Tuning a nanobody against a clostridial head-tail adaptor protein

The target was a head-tail adaptor protein from Clostridia, possibly a single domain of it, and the binder was a 114-residue nanobody. All structures and outcomes here are model predictions, so experiments might show different effects on binding.

Target sequence: MDISALNSRITIQKSNSVCDEVGNYTLRWEDYFSCYATISNASGGEDEKGDVAENESLSFTVRYCKKAVGVNSTEYRISFNNKTYNIKYVDLMGFKKKSIKFKAELVV

Starting nanobody: QVQLVESGGGLVQVGGSLRLSCVVSGSSFENAIIGWYRQAPGKRREMVADIAADDYIEYAGSVKGRFTISRDNAKKTSYLQMNNVKPEDTGVYYCRLYLRRDYWGQGTQVTVSS

Computed backbone of the complex, before any changes:
């Protein structure tokens, strides 16, 4: 991965199940770690021709590291620019150990 | 409650060295991007150096090769080693922690005298 292409800061959050005193489980999100990312349109561009750039599918490409390798679509999500994105797909880029791409969709 | 306390600022002669420290409390320091920024009178605050949780480091072009950022997760402390300082390095140096949002210290003054 080219270091000069990493130009945005994101925070990856991890879910944690918390049990209350009645035995009910609720989901809590904790800040897992922050890193640099290259952000791109996940749809490949054709669906967003001339439309508002608020399209809510983004790809986040991050540097390969031990913390990022553990990220999956069911327990993790991404916070960026005060918005939350659900991870829908994790691309390990053929296991080349250079970068990881997360395809994600805006929650709100 | 997240707190950042910078120290080590002061007067330094051109070509000299100075080491700044930033102690962080109340946060998961090891998971954050830690940065040093500076502001000279009448100028915008500018990035000097950042170090991410995976130890990826970025420097401003004006300080590359002269300054070194590091972090000690056990002490929850970031260091900025300033070598071969120049008059344009004068300013208030701020520590920044990024974990979902920004947290800033109060700053420490560095003055480079000729």
């Amino acid at each position: 991965m080219d270091i000069s292409a990493l130009n945005s800061r994101i925070t990856i959050q991890k879910s944690n199940s918390v049990c209350d005193e009645v035995g009910n489980y609720t989901l809590r999100w904790e800040d897992y770690f922050s890193c640099y990312a290259t952000i791109s349109n996940a749809s490949g561009g054709e669906d967003e021709k001339g439309d508002v750039a608020e399209n809510e599918s983004l790809s986040f490409t991050v540097r390969y590291c031990k913390k990022a390798v553990g990220v999956n679509s069911t327990e993790y999500r991404i916070s960026f620019n005060n918005k939350t994105y659900n991870i829908k797909y994790v691309d390990l880029m053929g296991f080349k150990k250079k970068s990881i791409k997360f395809k994600a969709e805006l929650v709100v | 409650q997240v707190q950042l306390v910078e120290s080590g600022g002061g007067l330094v002669q051109v070509g000299g060295s100075l080491r700044l420290s930033c102690v962080v409390s109340g946060s998961s320091f090891e998971n954050a991007i830690i940065g040093w920024y500076r502001q000279a009178p009448g100028k915008r605050r500018e990035m000097v150096a950042d170090i991410a949780a995976d130890d990826y480091i970025e420097y401003a072009g004006s300080v590359k090769g002269r300054f070194t950022i590091s972090r000690d997760n056990a002490k929850k402390t970031s260091y900025l080693q300033m070598n071969n300082v120049k008059p344009e390095d004068t300013g208030v140096y701020y520590c920044r922690l990024y974990l979902r949002r920004d947290y800033w210290g109060q700053g420490t003054q560095v003055t480079v005298s000729s």

Residues are numbered sequentially along each chain, without an antibody numbering scheme. The starting design sat mostly against the target's strands. In CDR1, Asn31 paired backbones with target Ser34, while Ile33 lay against target Arg9, Ser34, Cys35 and Tyr36. CDR2 formed salt bridges from Asp50 to target Arg9 and from Asp54 to target Arg63. In CDR3, Tyr98 rested on target Arg9, Ile10 and Ser34, and Arg100 reached target Thr11, Asp31 and Ser79. This design was the first running best, and each mutant was built on the running best of the moment.

1. For the A53V variant, predicted affinity held steady. In CDR2, Ala53 had touched target Phe33, whereas the larger valine leaned on target Lys67. Binder Asn31 also lost its hydrogen bond to the backbone of target Tyr32. The extra bulk apparently just moved contacts around, and the starting design stayed.

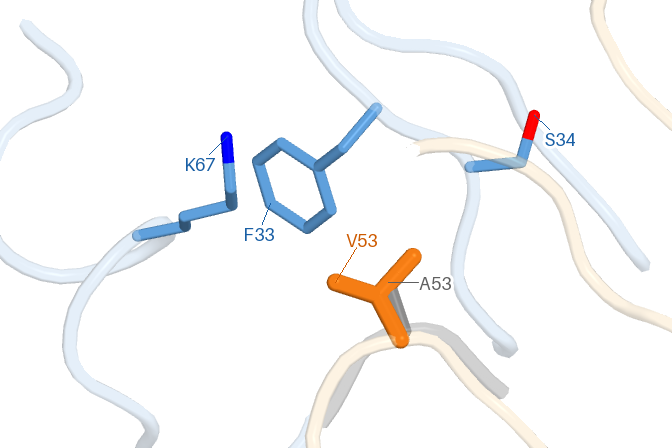
A53V near target Phe33, Ser34 and Lys67, with the old side chain gray, the new one orange and target residues blue. The close-ups each come from a single predicted structure, whose polar contacts are dashed; the text goes by what most predictions agree on, which may be fewer bonds.

2. The binder bearing R100K underperformed the running best in the model. Lysine kept the backbone hydrogen bond to target Thr11, but lost arginine's salt bridge to target Asp31 and its packing against Thr11, Asp31 and Ser79. Positive charge alone seemed insufficient at this CDR3 position, and the mutation was dropped.

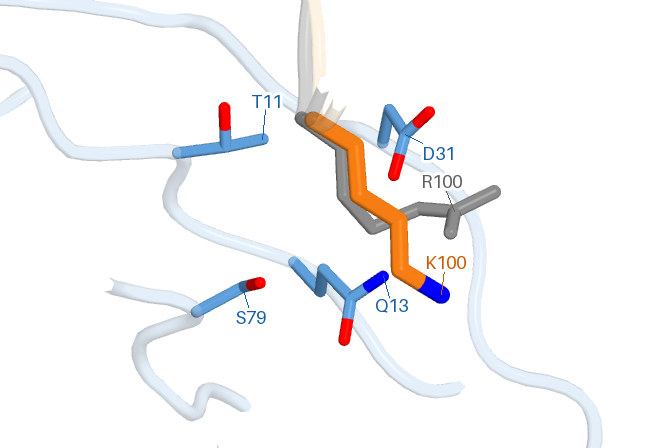
R100K with target Thr11, Gln13, Asp31 and Ser79.

3. A53G strengthened predicted binding. Alanine's contact with target Phe33 gave way to hydrogen bonds from the glycine backbone to target Lys67 and the Ser34 backbone. Binder Asp54 took up Phe33, though binder Tyr98 let go of Ser34. Having no side chain probably let the CDR2 backbone fit closer. This became the running best.

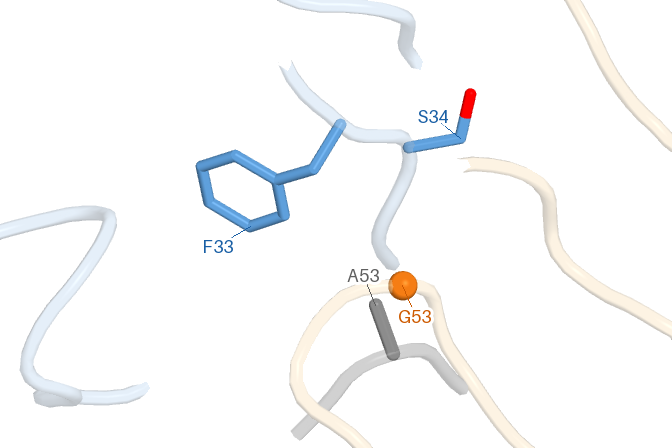
A53G beside target Phe33 and Ser34.

4. The R100F variant lost a great deal of predicted affinity. The ring lay against target Thr11, Gln13, Asp31 and Ser79, and the backbone bond to Thr11 survived, but the salt bridge to Asp31 was gone. Covering this polar patch without offering it side-chain hydrogen bonds was probably costly, and Arg100 stayed.

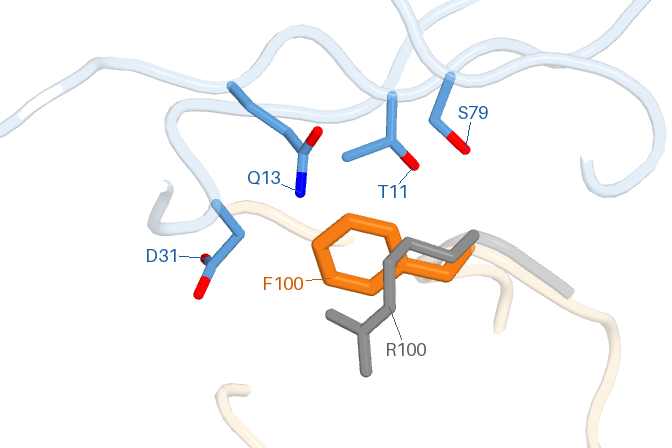
R100F with target Thr11, Gln13, Asp31 and Ser79.

5. With N31H/I33V/D54W/D102E, the binder was predicted to bind far less readily and could not be placed reliably. Binder Asn31 and Ile33 had held the target strand around Ser34, Asp54 had touched target Phe33 and Cys65, and Asp102 had formed a salt bridge with target Arg9. No single mutation could be blamed, and none was kept.

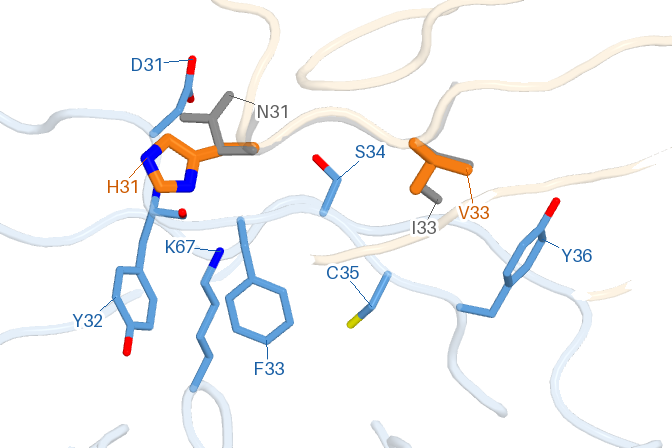
N31H and I33V laid onto the earlier design's pose, near target Asp31 through Tyr36 and Lys67.

6. For the L99V/R100N variant, computed affinity improved. In CDR3, valine touched target Asp31 as leucine had. Asparagine gave up arginine's salt bridge but hydrogen-bonded to target Gln13, Asp31 and Ser79, while keeping the backbone bond to Thr11. An amide can both donate and accept hydrogen bonds, which plausibly suited this patch, though neither mutation was tested alone. Both joined A53G in the running best.

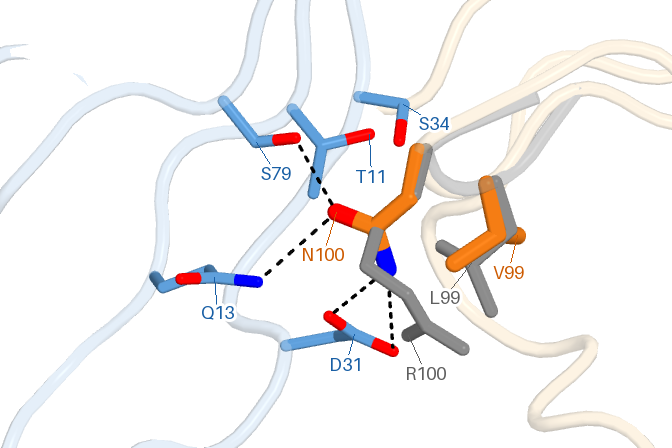
L99V and R100N with target Thr11, Gln13, Asp31, Ser34 and Ser79.

7. The binder bearing E58K was predicted to perform like the running best. Glu58 in CDR2 had no lasting target contact, while lysine reached target Tyr36. Target Arg9 gained bonds to binder Tyr37 and Asp50 but lost its salt bridge to binder Asp102. These exchanges may have cancelled out, and the mutation was not adopted.

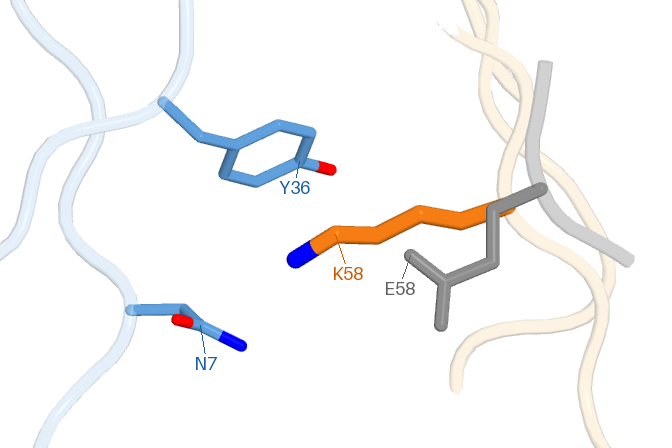
E58K near target Asn7 and Tyr36.

8. D102F sharply weakened predicted binding, leaving the binder's position uncertain. Asp102 in CDR3 had formed a salt bridge with target Arg9, which phenylalanine cannot do. Binder Arg96 also sat near Arg9, so the acid may have eased the repulsion between them. Since the previous mutant lost that bridge without penalty, the ring itself may also have mattered. Asp102 stayed.

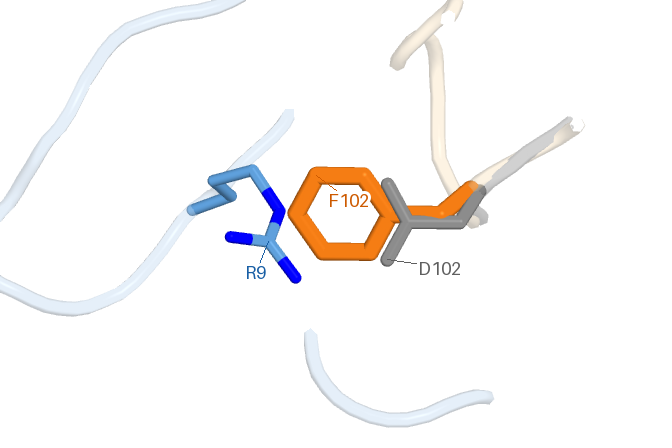
D102F laid onto the earlier design's pose, beside target Arg9.

9. The Y98F variant kept its predicted affinity. Tyr98 in CDR3 had hydrogen-bonded to the backbone of target Arg9 and, through its own backbone, to target Ser34. Phenylalanine lost those bonds but nestled against Arg9, Ile10 and Ser34. The hydroxyl therefore looked dispensable, though the running best did not change.

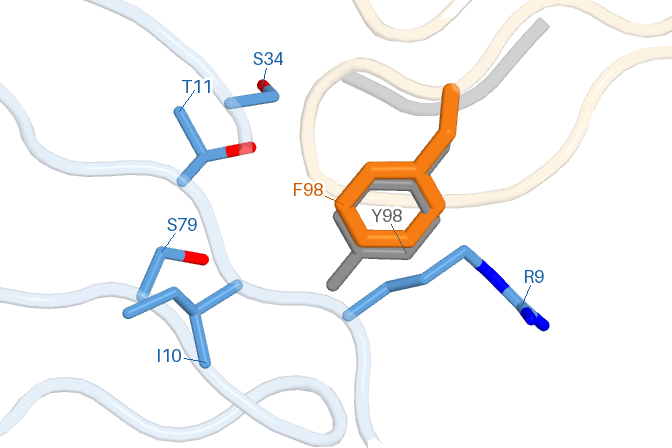
Y98F with target Arg9, Ile10, Thr11, Ser34 and Ser79.

10. With N31Q/I33T/R96I/V99L, the binder was expected to bind much less readily, and no dependable arrangement emerged. Binder Ile33 and Arg96 had both leaned on target Arg9, Asn31 had bonded to target Tyr32, Ser34 and Lys67, and Val99 had touched target Asp31. Threonine made a nonpolar contact point more polar, which was only one possible cause. The set was discarded.

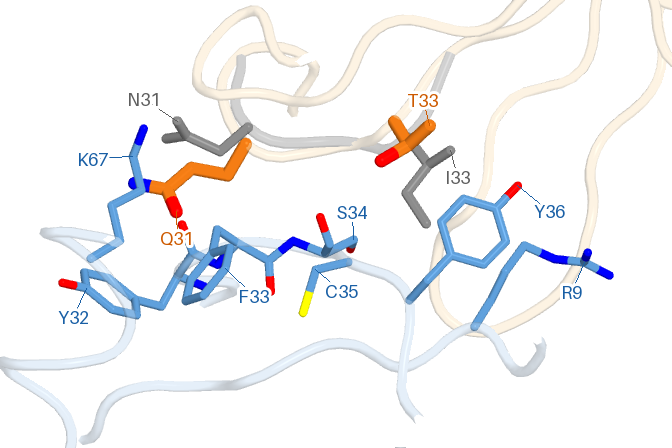
N31Q and I33T near target Arg9, Tyr32 through Tyr36 and Lys67.

11. For the I33P/D50E/D55E/Y98G variant, predicted affinity declined steeply, with no trustworthy placement. Proline removed a backbone hydrogen-bond donor at binder position 33, and glycine removed the ring lying against target Arg9 and Ile10. Binder Asp50 had bonded to target Tyr36, while Asp55 only grazed target Lys67. The effects could not be separated, and all were dropped.

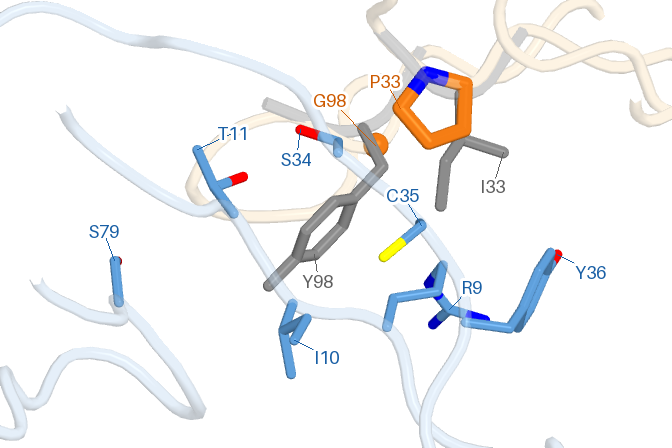
I33P and Y98G laid onto the earlier design's pose, near target Arg9 through Thr11, Ser34 through Tyr36 and Ser79.

12. The binder bearing E58K/Y98F matched the running best in the model. Lys58 touched target Tyr36 and now hydrogen-bonded to the backbone of target Leu6, where glutamate had made no steady contact. Phe98 again traded hydrogen bonds for packing against target Ser34. These contacts brought no clear gain, and the pair was not adopted here.

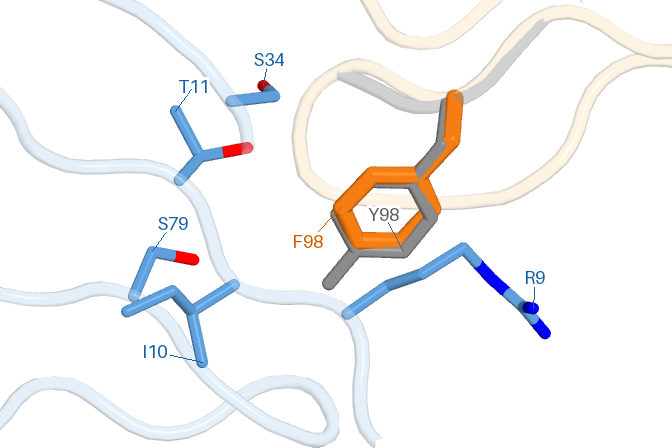
Y98F with target Arg9, Ile10, Thr11, Ser34 and Ser79.

13. N31K/I33G greatly weakened predicted binding, and the model could not settle on a complex. Glycine removed the side chain that had spanned target Arg9 and Ser34 through Tyr36. Lysine put a positive charge where binder Asn31 had bonded to target Lys67. Lost packing or repulsion could each have contributed, and neither mutation was kept.

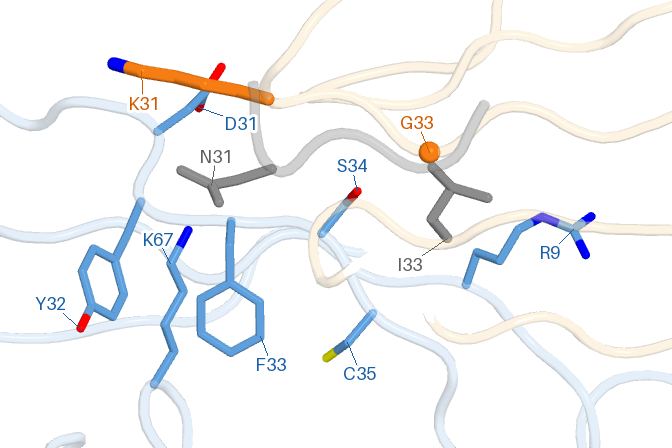
N31K and I33G near target Arg9, Asp31 through Cys35 and Lys67.

14. The N31Y/N100Y variant lost much of its computed affinity. Tyr31 kept the backbone pairing with target Ser34 but lost asparagine's hydrogen bonds to target Tyr32 and Lys67. Tyr100 still bonded to target Thr11, Gln13 and Asp31, though no longer to Ser79. Binder Gly53, Arg96 and Val99 also lost contacts, suggesting that one or both rings disturbed the fit. The pair was rejected.

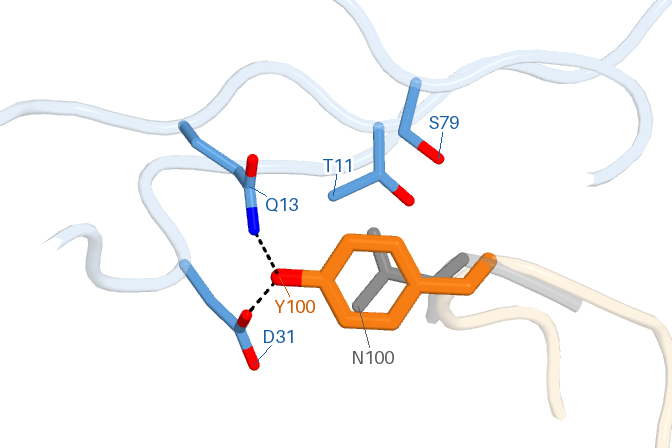
N100Y with target Thr11, Gln13, Asp31 and Ser79.

15. With R101H, the binder was predicted to bind as before. Arg101 in CDR3 had only brushed target Asn82, and histidine hydrogen-bonded to it. Meanwhile, binder Gly53 lost its bond to target Lys67, perhaps offsetting the gain. Arg101 stayed.

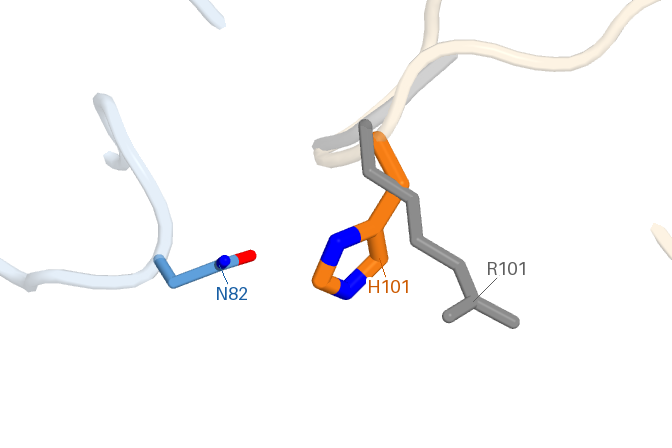
R101H beside target Asn82.

16. For the N31Y/Y98R variant, modelled affinity fell heavily, and the binding arrangement was unresolved. Arginine replaced the ring resting on target Arg9, potentially adding another positive charge beside it and binder Arg96. Repulsion was plausible, but tyrosine also replaced binder Asn31, a partner of target Tyr32 and Lys67, so the cause remained open. Neither was carried forward.

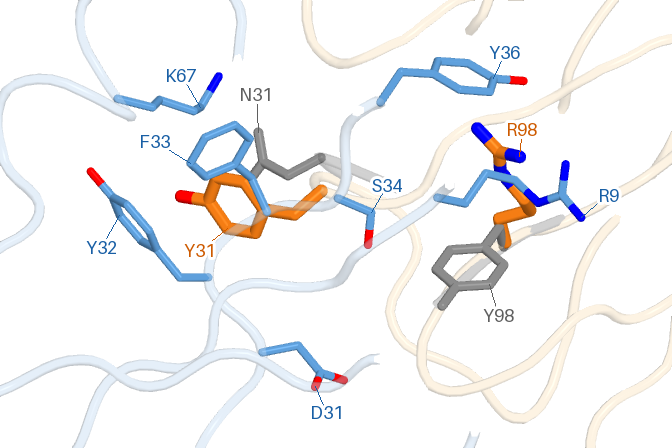
N31Y and Y98R laid onto the earlier design's pose, near target Arg9, Asp31 through Ser34, Tyr36 and Lys67.

17. The binder bearing S28F/A52I fell far short of the running best in the prediction and had no reliable placement. Ser28 in CDR1 had hydrogen-bonded to target Asp31, which a phenylalanine side chain cannot do. Ala52 in CDR2 had lightly touched target Ser34, and isoleucine may have crowded neighboring Gly53 off that strand. Both were dropped.

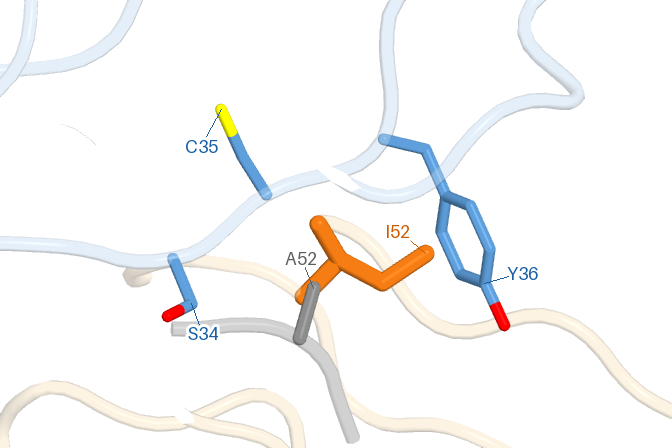
A52I near target Ser34, Cys35 and Tyr36.

18. F29I/N31I/E58K/Y98F strengthened predicted binding. Binder Ile31 gave up asparagine's hydrogen bonds to target Tyr32 and Lys67, but lay against target Asp31, Tyr32 and Phe33 and kept the backbone pairing with Ser34. Binder position 29 had no steady contact before or after. Lys58 and Phe98 repeated their contacts from mutant 12, while binder Asp54 gained a backbone bond to target Arg63 and Tyr56 reached target Ile3. Since E58K/Y98F had been neutral, the gain probably depended on one or both CDR1 mutations, with isoleucine perhaps suiting the aromatic neighbors. All four were kept.

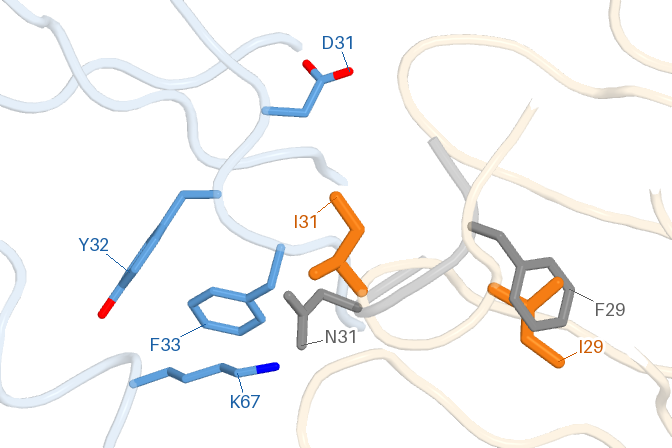
F29I and N31I near target Asp31, Tyr32, Phe33 and Lys67.

That last mutant was the best design overall, carrying F29I/N31I/A53G/E58K/Y98F/L99V/R100N. It was predicted to bind far better than the start, with a confidently modelled interface.

Final nanobody: QVQLVESGGGLVQVGGSLRLSCVVSGSSIEIAIIGWYRQAPGKRREMVADIAGDDYIKYAGSVKGRFTISRDNAKKTSYLQMNNVKPEDTGVYYCRLFVNRDYWGQGTQVTVSS

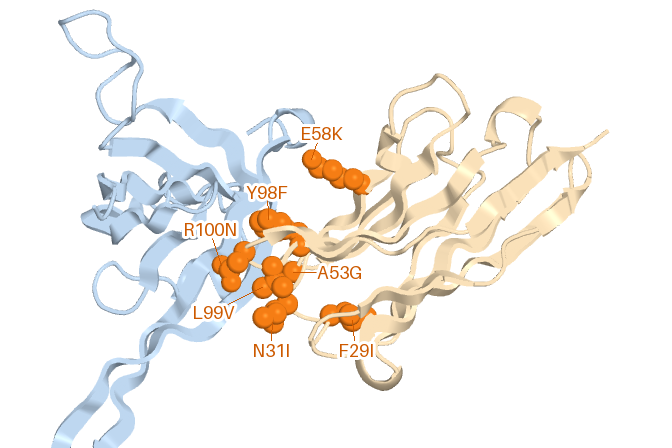
The final complex, with the target pale blue, the binder pale orange and side chains that differ from the start as orange spheres.

For this target, the predictions favored a close fit along the strand from Asp31 to Tyr36. Binder positions 31 and 53 both bonded to the backbone of target Ser34, with isoleucine or asparagine workable at 31 and glycine preferred at 53. Binder Ile33 covered the adjoining surface, and every mutant replacing it fared badly, though always alongside other mutations. Binder Asp50 and Lys58 met target Tyr36, and Asp54 paired with target Arg63.

Around target Arg9, the predictions favored keeping the acid at binder position 102 and an aromatic ring at 98, either tyrosine or phenylalanine. The polar patch of target Thr11, Gln13, Asp31 and Ser79 was best served by a hydrogen-bonding asparagine at binder position 100, paired with valine at 99. They argued against phenylalanine at 100 or 102 and lysine at 100. On the weaker evidence of combined mutations, they also discouraged large rings at 31, extra bulk at 52 and added positive charge beside target Arg9 or Lys67.